Mutating a minibinder against pyruvate synthase subunit PorD

The target is pyruvate synthase subunit PorD.

Target sequence: MPHPGNSEEYKTGNWRTFKPILHTDKCINCMICFMVCPDSCIIVEDGKMIGFDYDHCKGCGLCAYECPKDAIEMIKERG

Starting binder sequence: SARMERLYALALHAATVVQRFQKGGDVRRHLEGMRRILRRLAEELGDSEEARRLREMAERVKTLDDARRLIRRMKRFMLEQYLRMRQ

Folding the sequences together gives this model.
Amino acid sequence: MPHPGNSEEYKTGNWRTFKPILHTDKCINCMICFMVCPDSCIIVEDGKMIGFDYDHCKGCGLCAYECPKDAIEMIKERG
Amino acid sequence: SARMERLYALALHAATVVQRFQKGGDVRRHLEGMRRILRRLAEELGDSEEARRLREMAERVKTLDDARRLIRRMKRFMLEQYLRMRQ
């Protein structure tokens, strides 16, 4: 069975916080990130995806994993 | 495709509903936009079981809890359509 991803940093409980970063130059506004986000943490403005609601994002990484254009990067919030 | 564009537009409306609703904002216009798109998608699917489910989803939004449950069901549907078209 394939694993739901290969990013150990997304699976471990020893990381404090991860957050997604949107690279708008790669984004095609397909909203797949919204479709997979369990907390619906996608912010839109003027019909475009512009970022994430960090108050509700749990840092699971599904948006980055499923993005077809690799427009979402997971970074440590305190690095 | 035209169906994918409608799915993207539906997702944009749904995301707006979530944003506005958490702030106590008025979501009625956005819910109506979602209903229009769901009806349009149902027309494209004809008399399928999926079309009936889309119409039922569009008609049942009444409360905050109903809107969140509706959006979760729509996300599952949208993801299924995306995965079919990705093949």

Every structure and binding outcome here is predicted by computation, and none is measured.

1. Q: If Y8S and K75Y were the only differences from the starting binder, would predicted binding stay the same? A: No, it would decrease, and the design has no reliable placement. In the starting binder, Y8 on helix 1 rests against target C30. K75 on helix 4 hydrogen-bonds to target S40 and the backbone of F34 and C37. Tyrosine probably cannot replace those bonds, though serine's smaller surface may also matter.

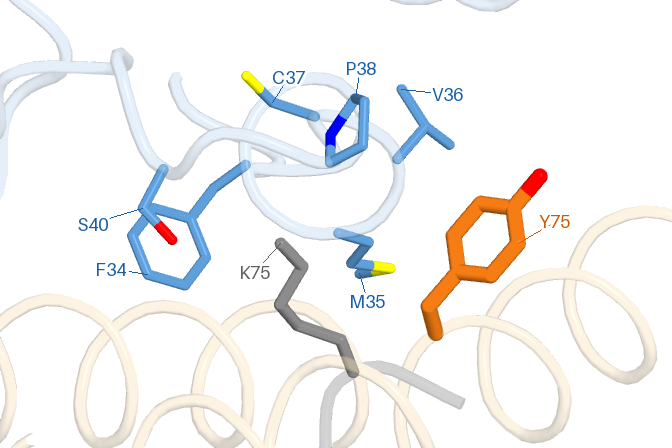
K75Y beside target F34, C37 and S40, with the old side chain gray, the new one orange and the target's residues blue. These views use one predicted model apiece and draw its polar contacts as dashes; the description keeps to bonds found in a majority of the models.

2. Q: The Y8F, K75V design should bind better than the starting binder. Agree or disagree? A: Disagree; it is predicted to bind far worse, with no dependable pose. Phenylalanine keeps the ring at position 8, while valine removes lysine's reach and hydrogen-bonding tip. That makes K75V the likelier cause, although it is not tested alone.

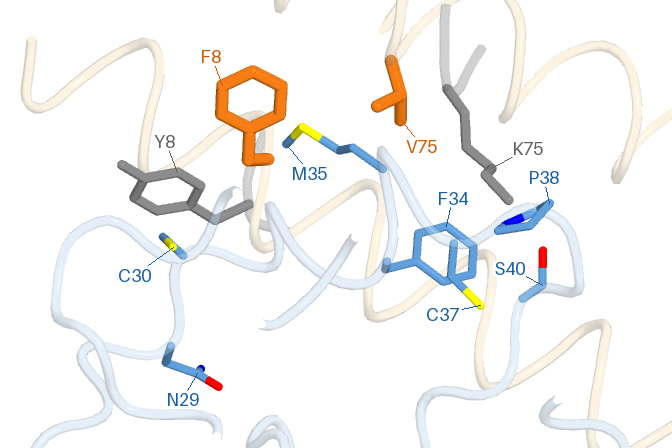
K75V and Y8F, overlaid on the earlier pose, near target C30, F34, C37 and S40.

3. Q: Do A11F and Q22R reduce predicted affinity? A: Yes, sharply, and the binder's position becomes uncertain. Both are on helix 1, where A11 sits against target M31 and Q22 only grazes target D53 and H56. A ring in place of a methyl group may crowd M31, but arginine could share the blame.

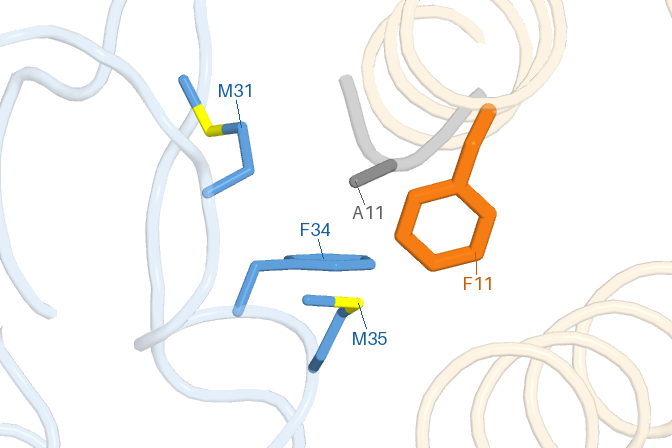
A11F beside target M31, F34 and M35.

4. Q: Is L79I predicted to be affinity-enhancing, affinity-reducing or affinity-neutral? A: Affinity-reducing, with no clear docking position. L79 on helix 4 lies against target V36. Isoleucine is just as large and hydrophobic but branches closer to the backbone, so side-chain shape or helix stability may matter here.

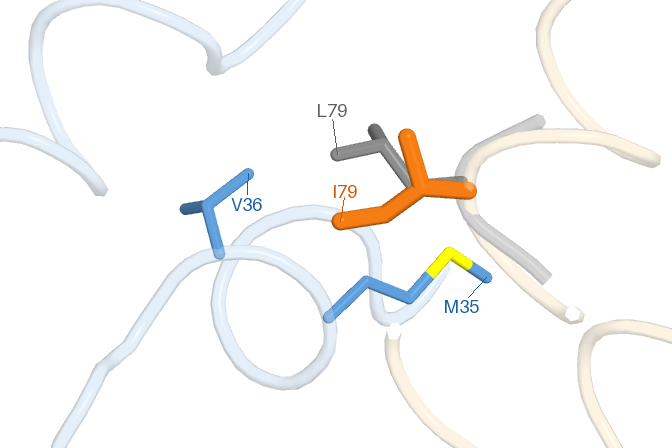
L79I, overlaid on the earlier pose, beside target M35 and V36.

5. Q: Do Q19F and R86Y hurt or help predicted binding? A: They hurt badly, leaving no trustworthy pose. Q19 touches target I43 and hydrogen-bonds to the backbone of V44, on a strand, while R86 forms a salt bridge with target E66. Phenylalanine's side chain cannot make that bond and tyrosine lacks the charge, so either loss could matter.

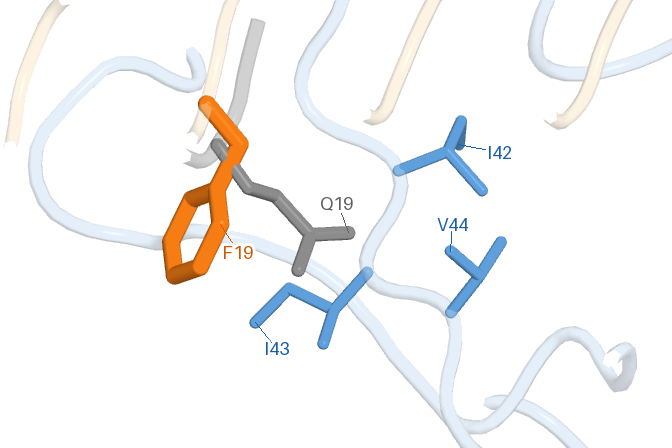
Q19F, overlaid on the earlier pose, beside target I42, I43 and V44.

6. Q: With A15Q as the only change, would predicted binding hold steady? A: No, it would fall steeply, and no convincing complex emerges. A15 on helix 1 nestles against target F34 and V44. That hydrophobic spot probably has little room for a longer, polar side chain.

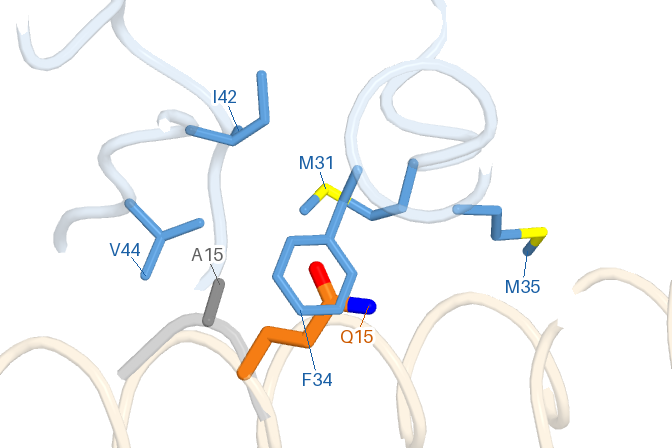
A15Q, overlaid on the earlier pose, near target M31, F34 and V44.

7. Q: The A11W, A15F design should outbind the starting binder. Agree or disagree? A: Disagree; predicted binding is much weaker and the pose is unresolved. The binder's two alanines lie a helical turn apart, facing target M31, F34 and V44. Aromatic rings suit such neighbours chemically, but probably hold the helix too far away.

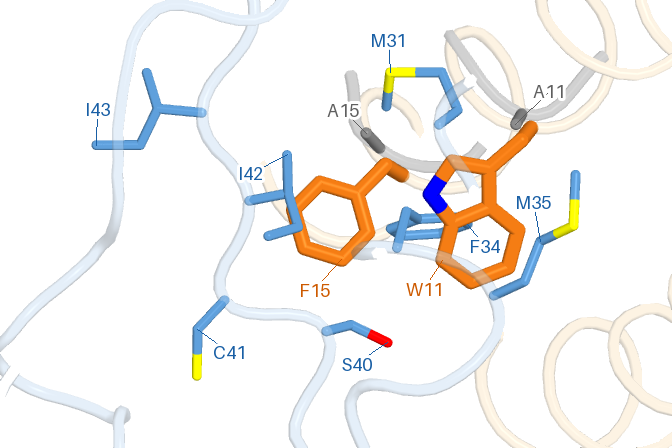
A15F and A11W, overlaid on the earlier pose, near target M31, F34 and M35.

8. Q: Do Q19I and L79N lower predicted affinity? A: Yes, greatly, and the design finds no secure placement. Isoleucine gives up the side chain that bonds to target V44's backbone, and asparagine puts a polar group where leucine met target V36. Either could be costly.

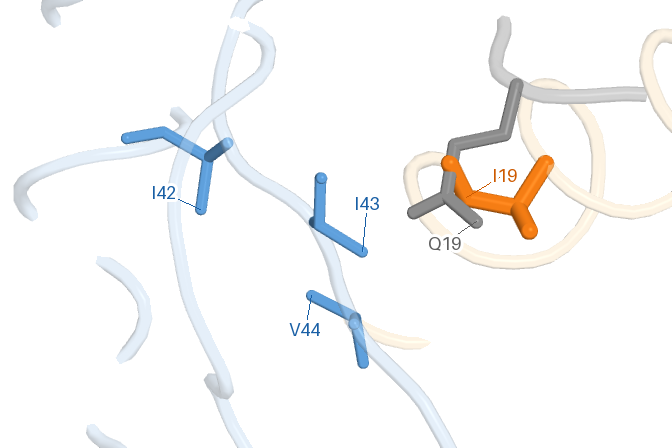
Q19I beside target I42, I43 and V44.

9. Q: Would you categorise A11L with Q19I as enhancing, reducing or neutral for predicted affinity? A: Strongly reducing, again without a reliable pose. Leucine adds bulk against target M31, while isoleucine's side chain offers target V44 no hydrogen bond. Their effects cannot be separated.

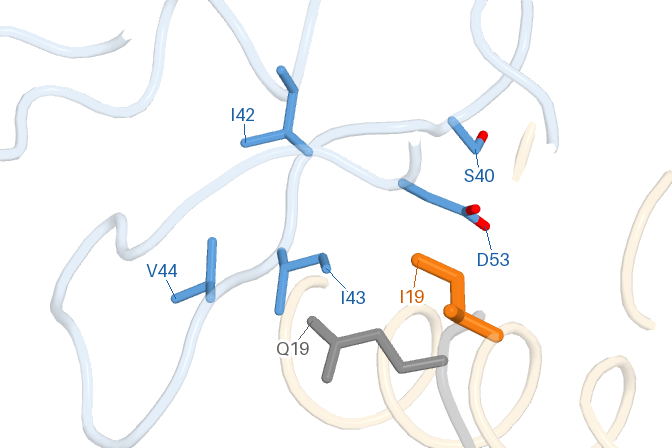
Q19I near target S40, I43 and V44.

10. Q: Are Y8M and Q19T predicted to hurt or help binding? A: They help, and this becomes the best design so far. M8 keeps the contact with target C30. T19 leaves target I43 but still bonds to V44's backbone, so a short polar side chain seems sufficient. Elsewhere, binder K23 gains a salt bridge with target E45, and binder M78 and Y82 reach target F34 and M35, respectively. Binder V18 leaves target S40, and K75 leaves target M35. Neither mutation can take sole credit.

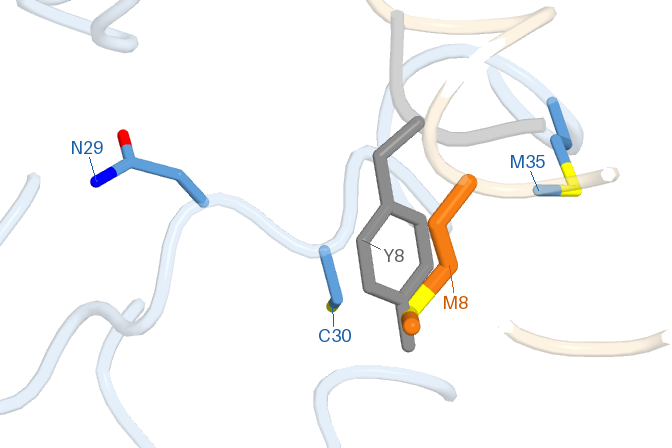
Y8M beside target N29, C30 and M35.

11. Q: If K23R and D47L were added to the best design so far, would predicted binding remain the same? A: No, it would increase, so both are carried forward. R23 on helix 1 keeps the salt bridge with target E45 and also lies against I43, while binder M8 reaches target M35. Binder position 47, in a loop, makes no lasting target contact before or after. Arginine's added packing is a plausible explanation, but leucine may contribute indirectly.

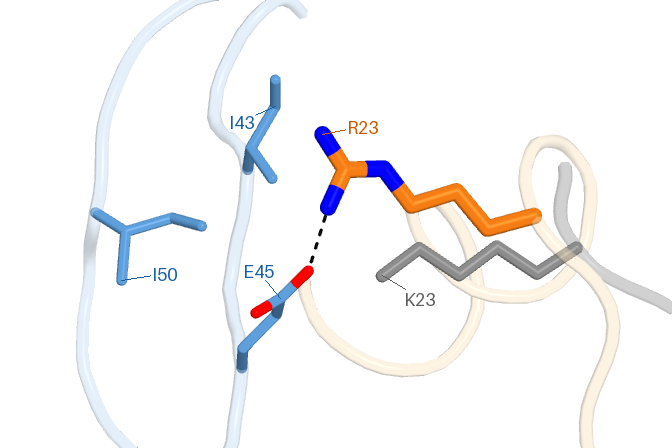
K23R beside target I43, E45 and I50.

12. Q: The A11L, Y82W design should bind better than the best design so far. Agree or disagree? A: Disagree; it is predicted to bind far worse. L11 touches target M31 and M35, as alanine did. On helix 4, W82 keeps target I32 and M35 but loses V36 and E66, including tyrosine's hydrogen bond to E66. Binder L79 also slips off target V36 as other contacts shift. The missing hydroxyl and the extra bulk may both matter.

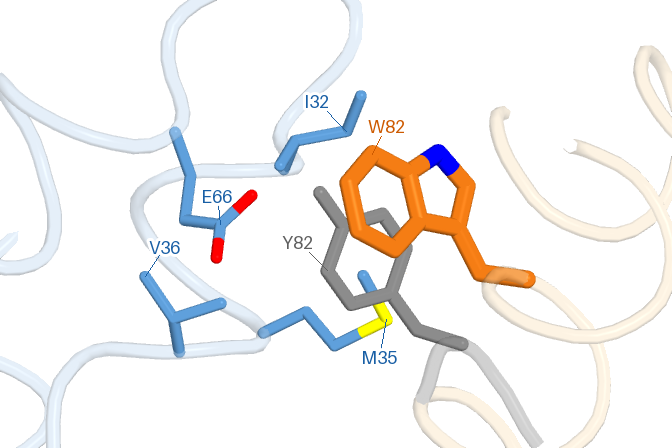
Y82W beside target I32, M35, V36 and E66.

13. Q: Does A15P weaken predicted affinity? A: Yes, severely, and the binder has no well-defined placement. Proline lacks the backbone NH that a helix needs, so it probably distorts helix 1 just where alanine fits against target F34 and V44.

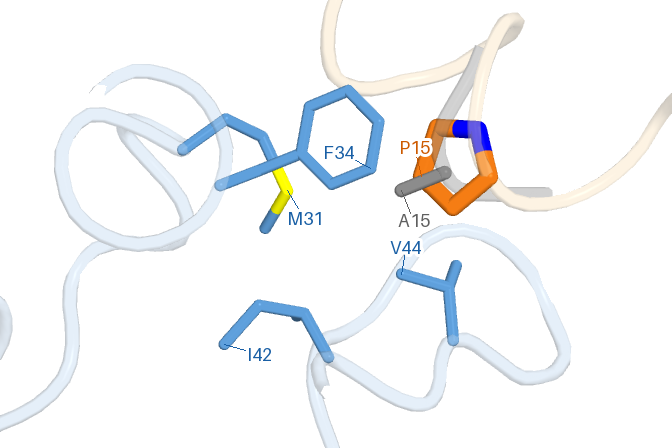
A15P, overlaid on the earlier pose, near target F34 and V44.

14. Q: Is the predicted effect of L7V affinity-enhancing, affinity-reducing or affinity-neutral? A: About neutral, and it is not kept. L7 on helix 1 only brushes target M35, whereas V7 settles against it, as does binder M78. Meanwhile binder M8 and Y82 lose M35, and Y82 also loses target V36. The gains and losses may cancel.

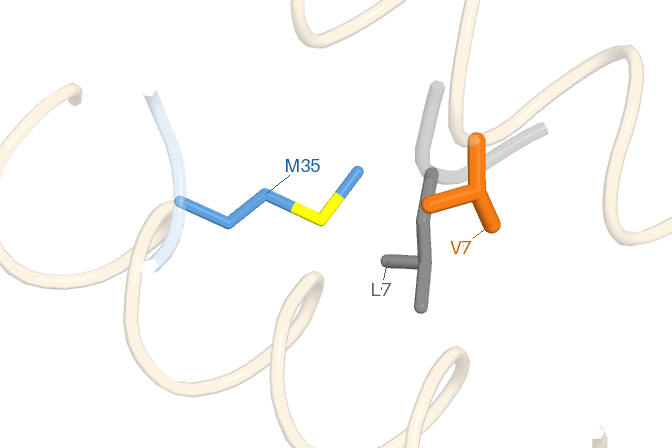
L7V beside target M35.

15. Q: Do Q22E and Y82Q hurt or help binding in the prediction? A: They hurt greatly. Binder Q22 now hydrogen-bonds to target D53, but E22 merely skims H56, perhaps repelled by the aspartate. Q82 hardly reaches target I32, giving up tyrosine's broad packing and its bond to target E66. Both mutations remove plausible anchors.

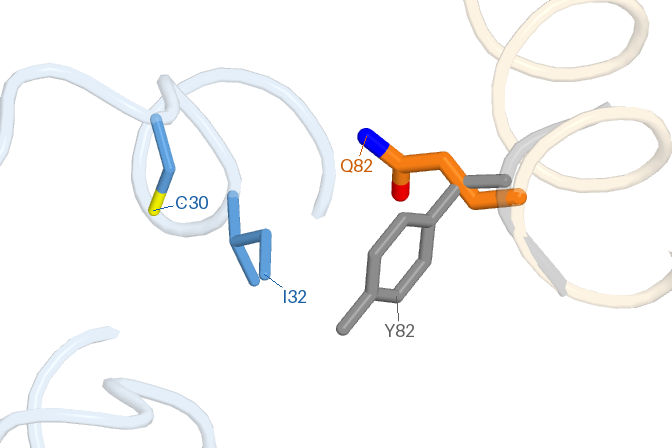
Y82Q near target C30 and I32, with the old binder overlaid on the new pose.

16. Q: If L12M were the only difference from the best design so far, would predicted binding be unchanged? A: No, it would improve, and this design takes the lead. M12 on helix 1 keeps the target's loop residues M31 and G47 but loses V44, while binder M78 gains target M35. A flexible, unbranched chain may let the helices seat better, though the contacts alone do not clearly explain the gain.

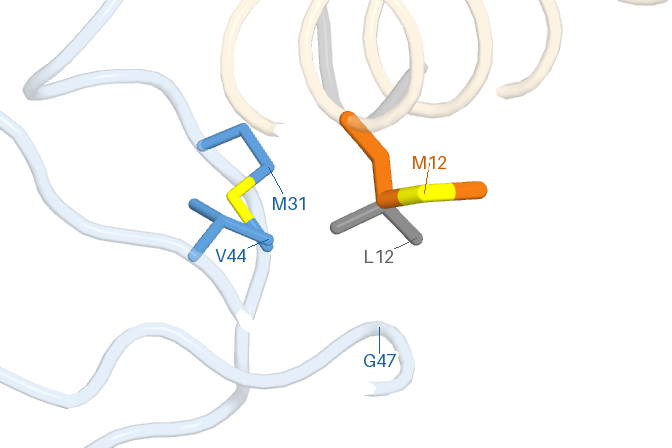
L12M beside target M31, V44 and G47.

17. Q: The M12R, S48E design should be a better binder than the best design so far. Agree or disagree? A: Disagree; predicted binding is far weaker. R12 retains target M31 and G47 and even adds a hydrogen bond to N29's backbone, although binder R23 leaves target I43. Position 48, on helix 3, has no persistent target contact either way. Putting charge against M31 may be costly, but the contacts leave the large drop unexplained.

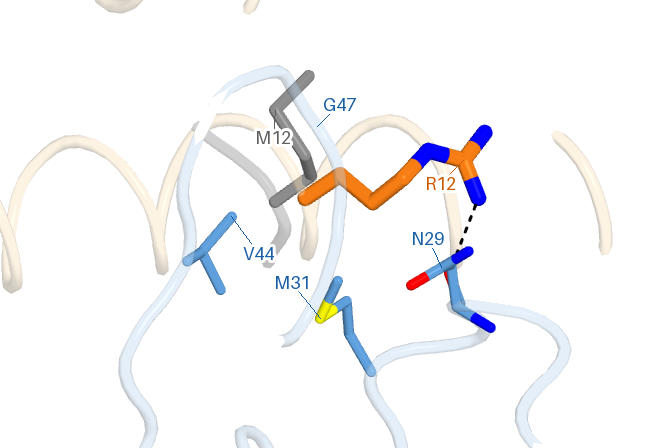
M12R beside target N29, M31, V44 and G47.

18. Q: Does T19P reduce predicted affinity? A: Yes, it does. Proline loses the hydrogen bond to target V44's backbone, scarcely touches that residue and may bend helix 1. Binder M12 also leaves target M31, and R23 leaves target I43. A new salt bridge from binder R20 to target D46 apparently does not compensate.

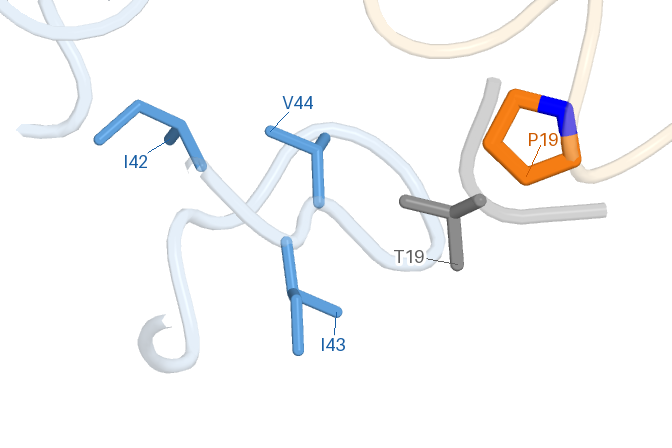
T19P beside target I42, I43 and V44.

19. Q: Are T19E and R23K together predicted to enhance affinity, reduce it or leave it alone? A: They reduce it substantially. E19 loses the bond to target V44 and brings negative charge close to target E45. K23 forms a salt bridge with E45 but lacks arginine's contact with I43. Repulsion is a likely contributor, though the reversal at 23 may add to it.

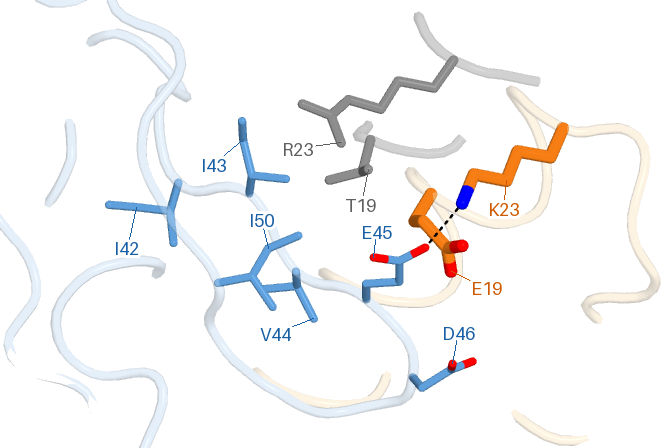
T19E and R23K near target I43, V44 and E45.

The best design overall comes from design 16 and carries Y8M, L12M, Q19T, K23R and D47L. It is predicted to bind far better than the starting binder, with a confidently modelled interface.

Final binder sequence: SARMERLMALAMHAATVVTRFQRGGDVRRHLEGMRRILRRLAEELGLSEEARRLREMAERVKTLDDARRLIRRMKRFMLEQYLRMRQ

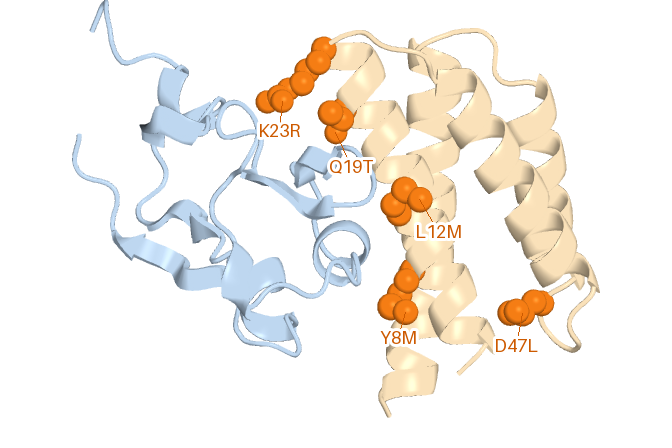
The final complex, with the target pale blue, the binder pale orange and the side chains that differ from the start as orange spheres.

So what does PorD want from a binder? On helix 1, the predictions favor small alanines at 11, 14 and 15, facing target M31, F34, M35 and V44. Beside them, flexible methionines at 8 and 12 cover target C30, M31 and G47. Along the target's strand, they favor threonine at 19 to hydrogen-bond with V44's backbone, and arginine at 23 to lie against I43 near the acidic E45.

On helix 4, the predictions favor keeping K75 for its hydrogen bonds to target F34, C37 and S40, with hydrophobic M78 and L79 against target F34, M35 and V36. Binder Y82 supplies a ring for target I32 and a hydroxyl for target E66, which also pairs with binder R86.

The predictions disfavor bulk at 11 and 15, proline at 15 or 19, and even the modest swap to isoleucine at 79. Designs with charge at 12, an acid at 19 or 22, or a replacement for K75, Y82 or R86 also fare worse. Those changes, like the ones at 11, all come paired with another mutation, so their individual effects are less certain.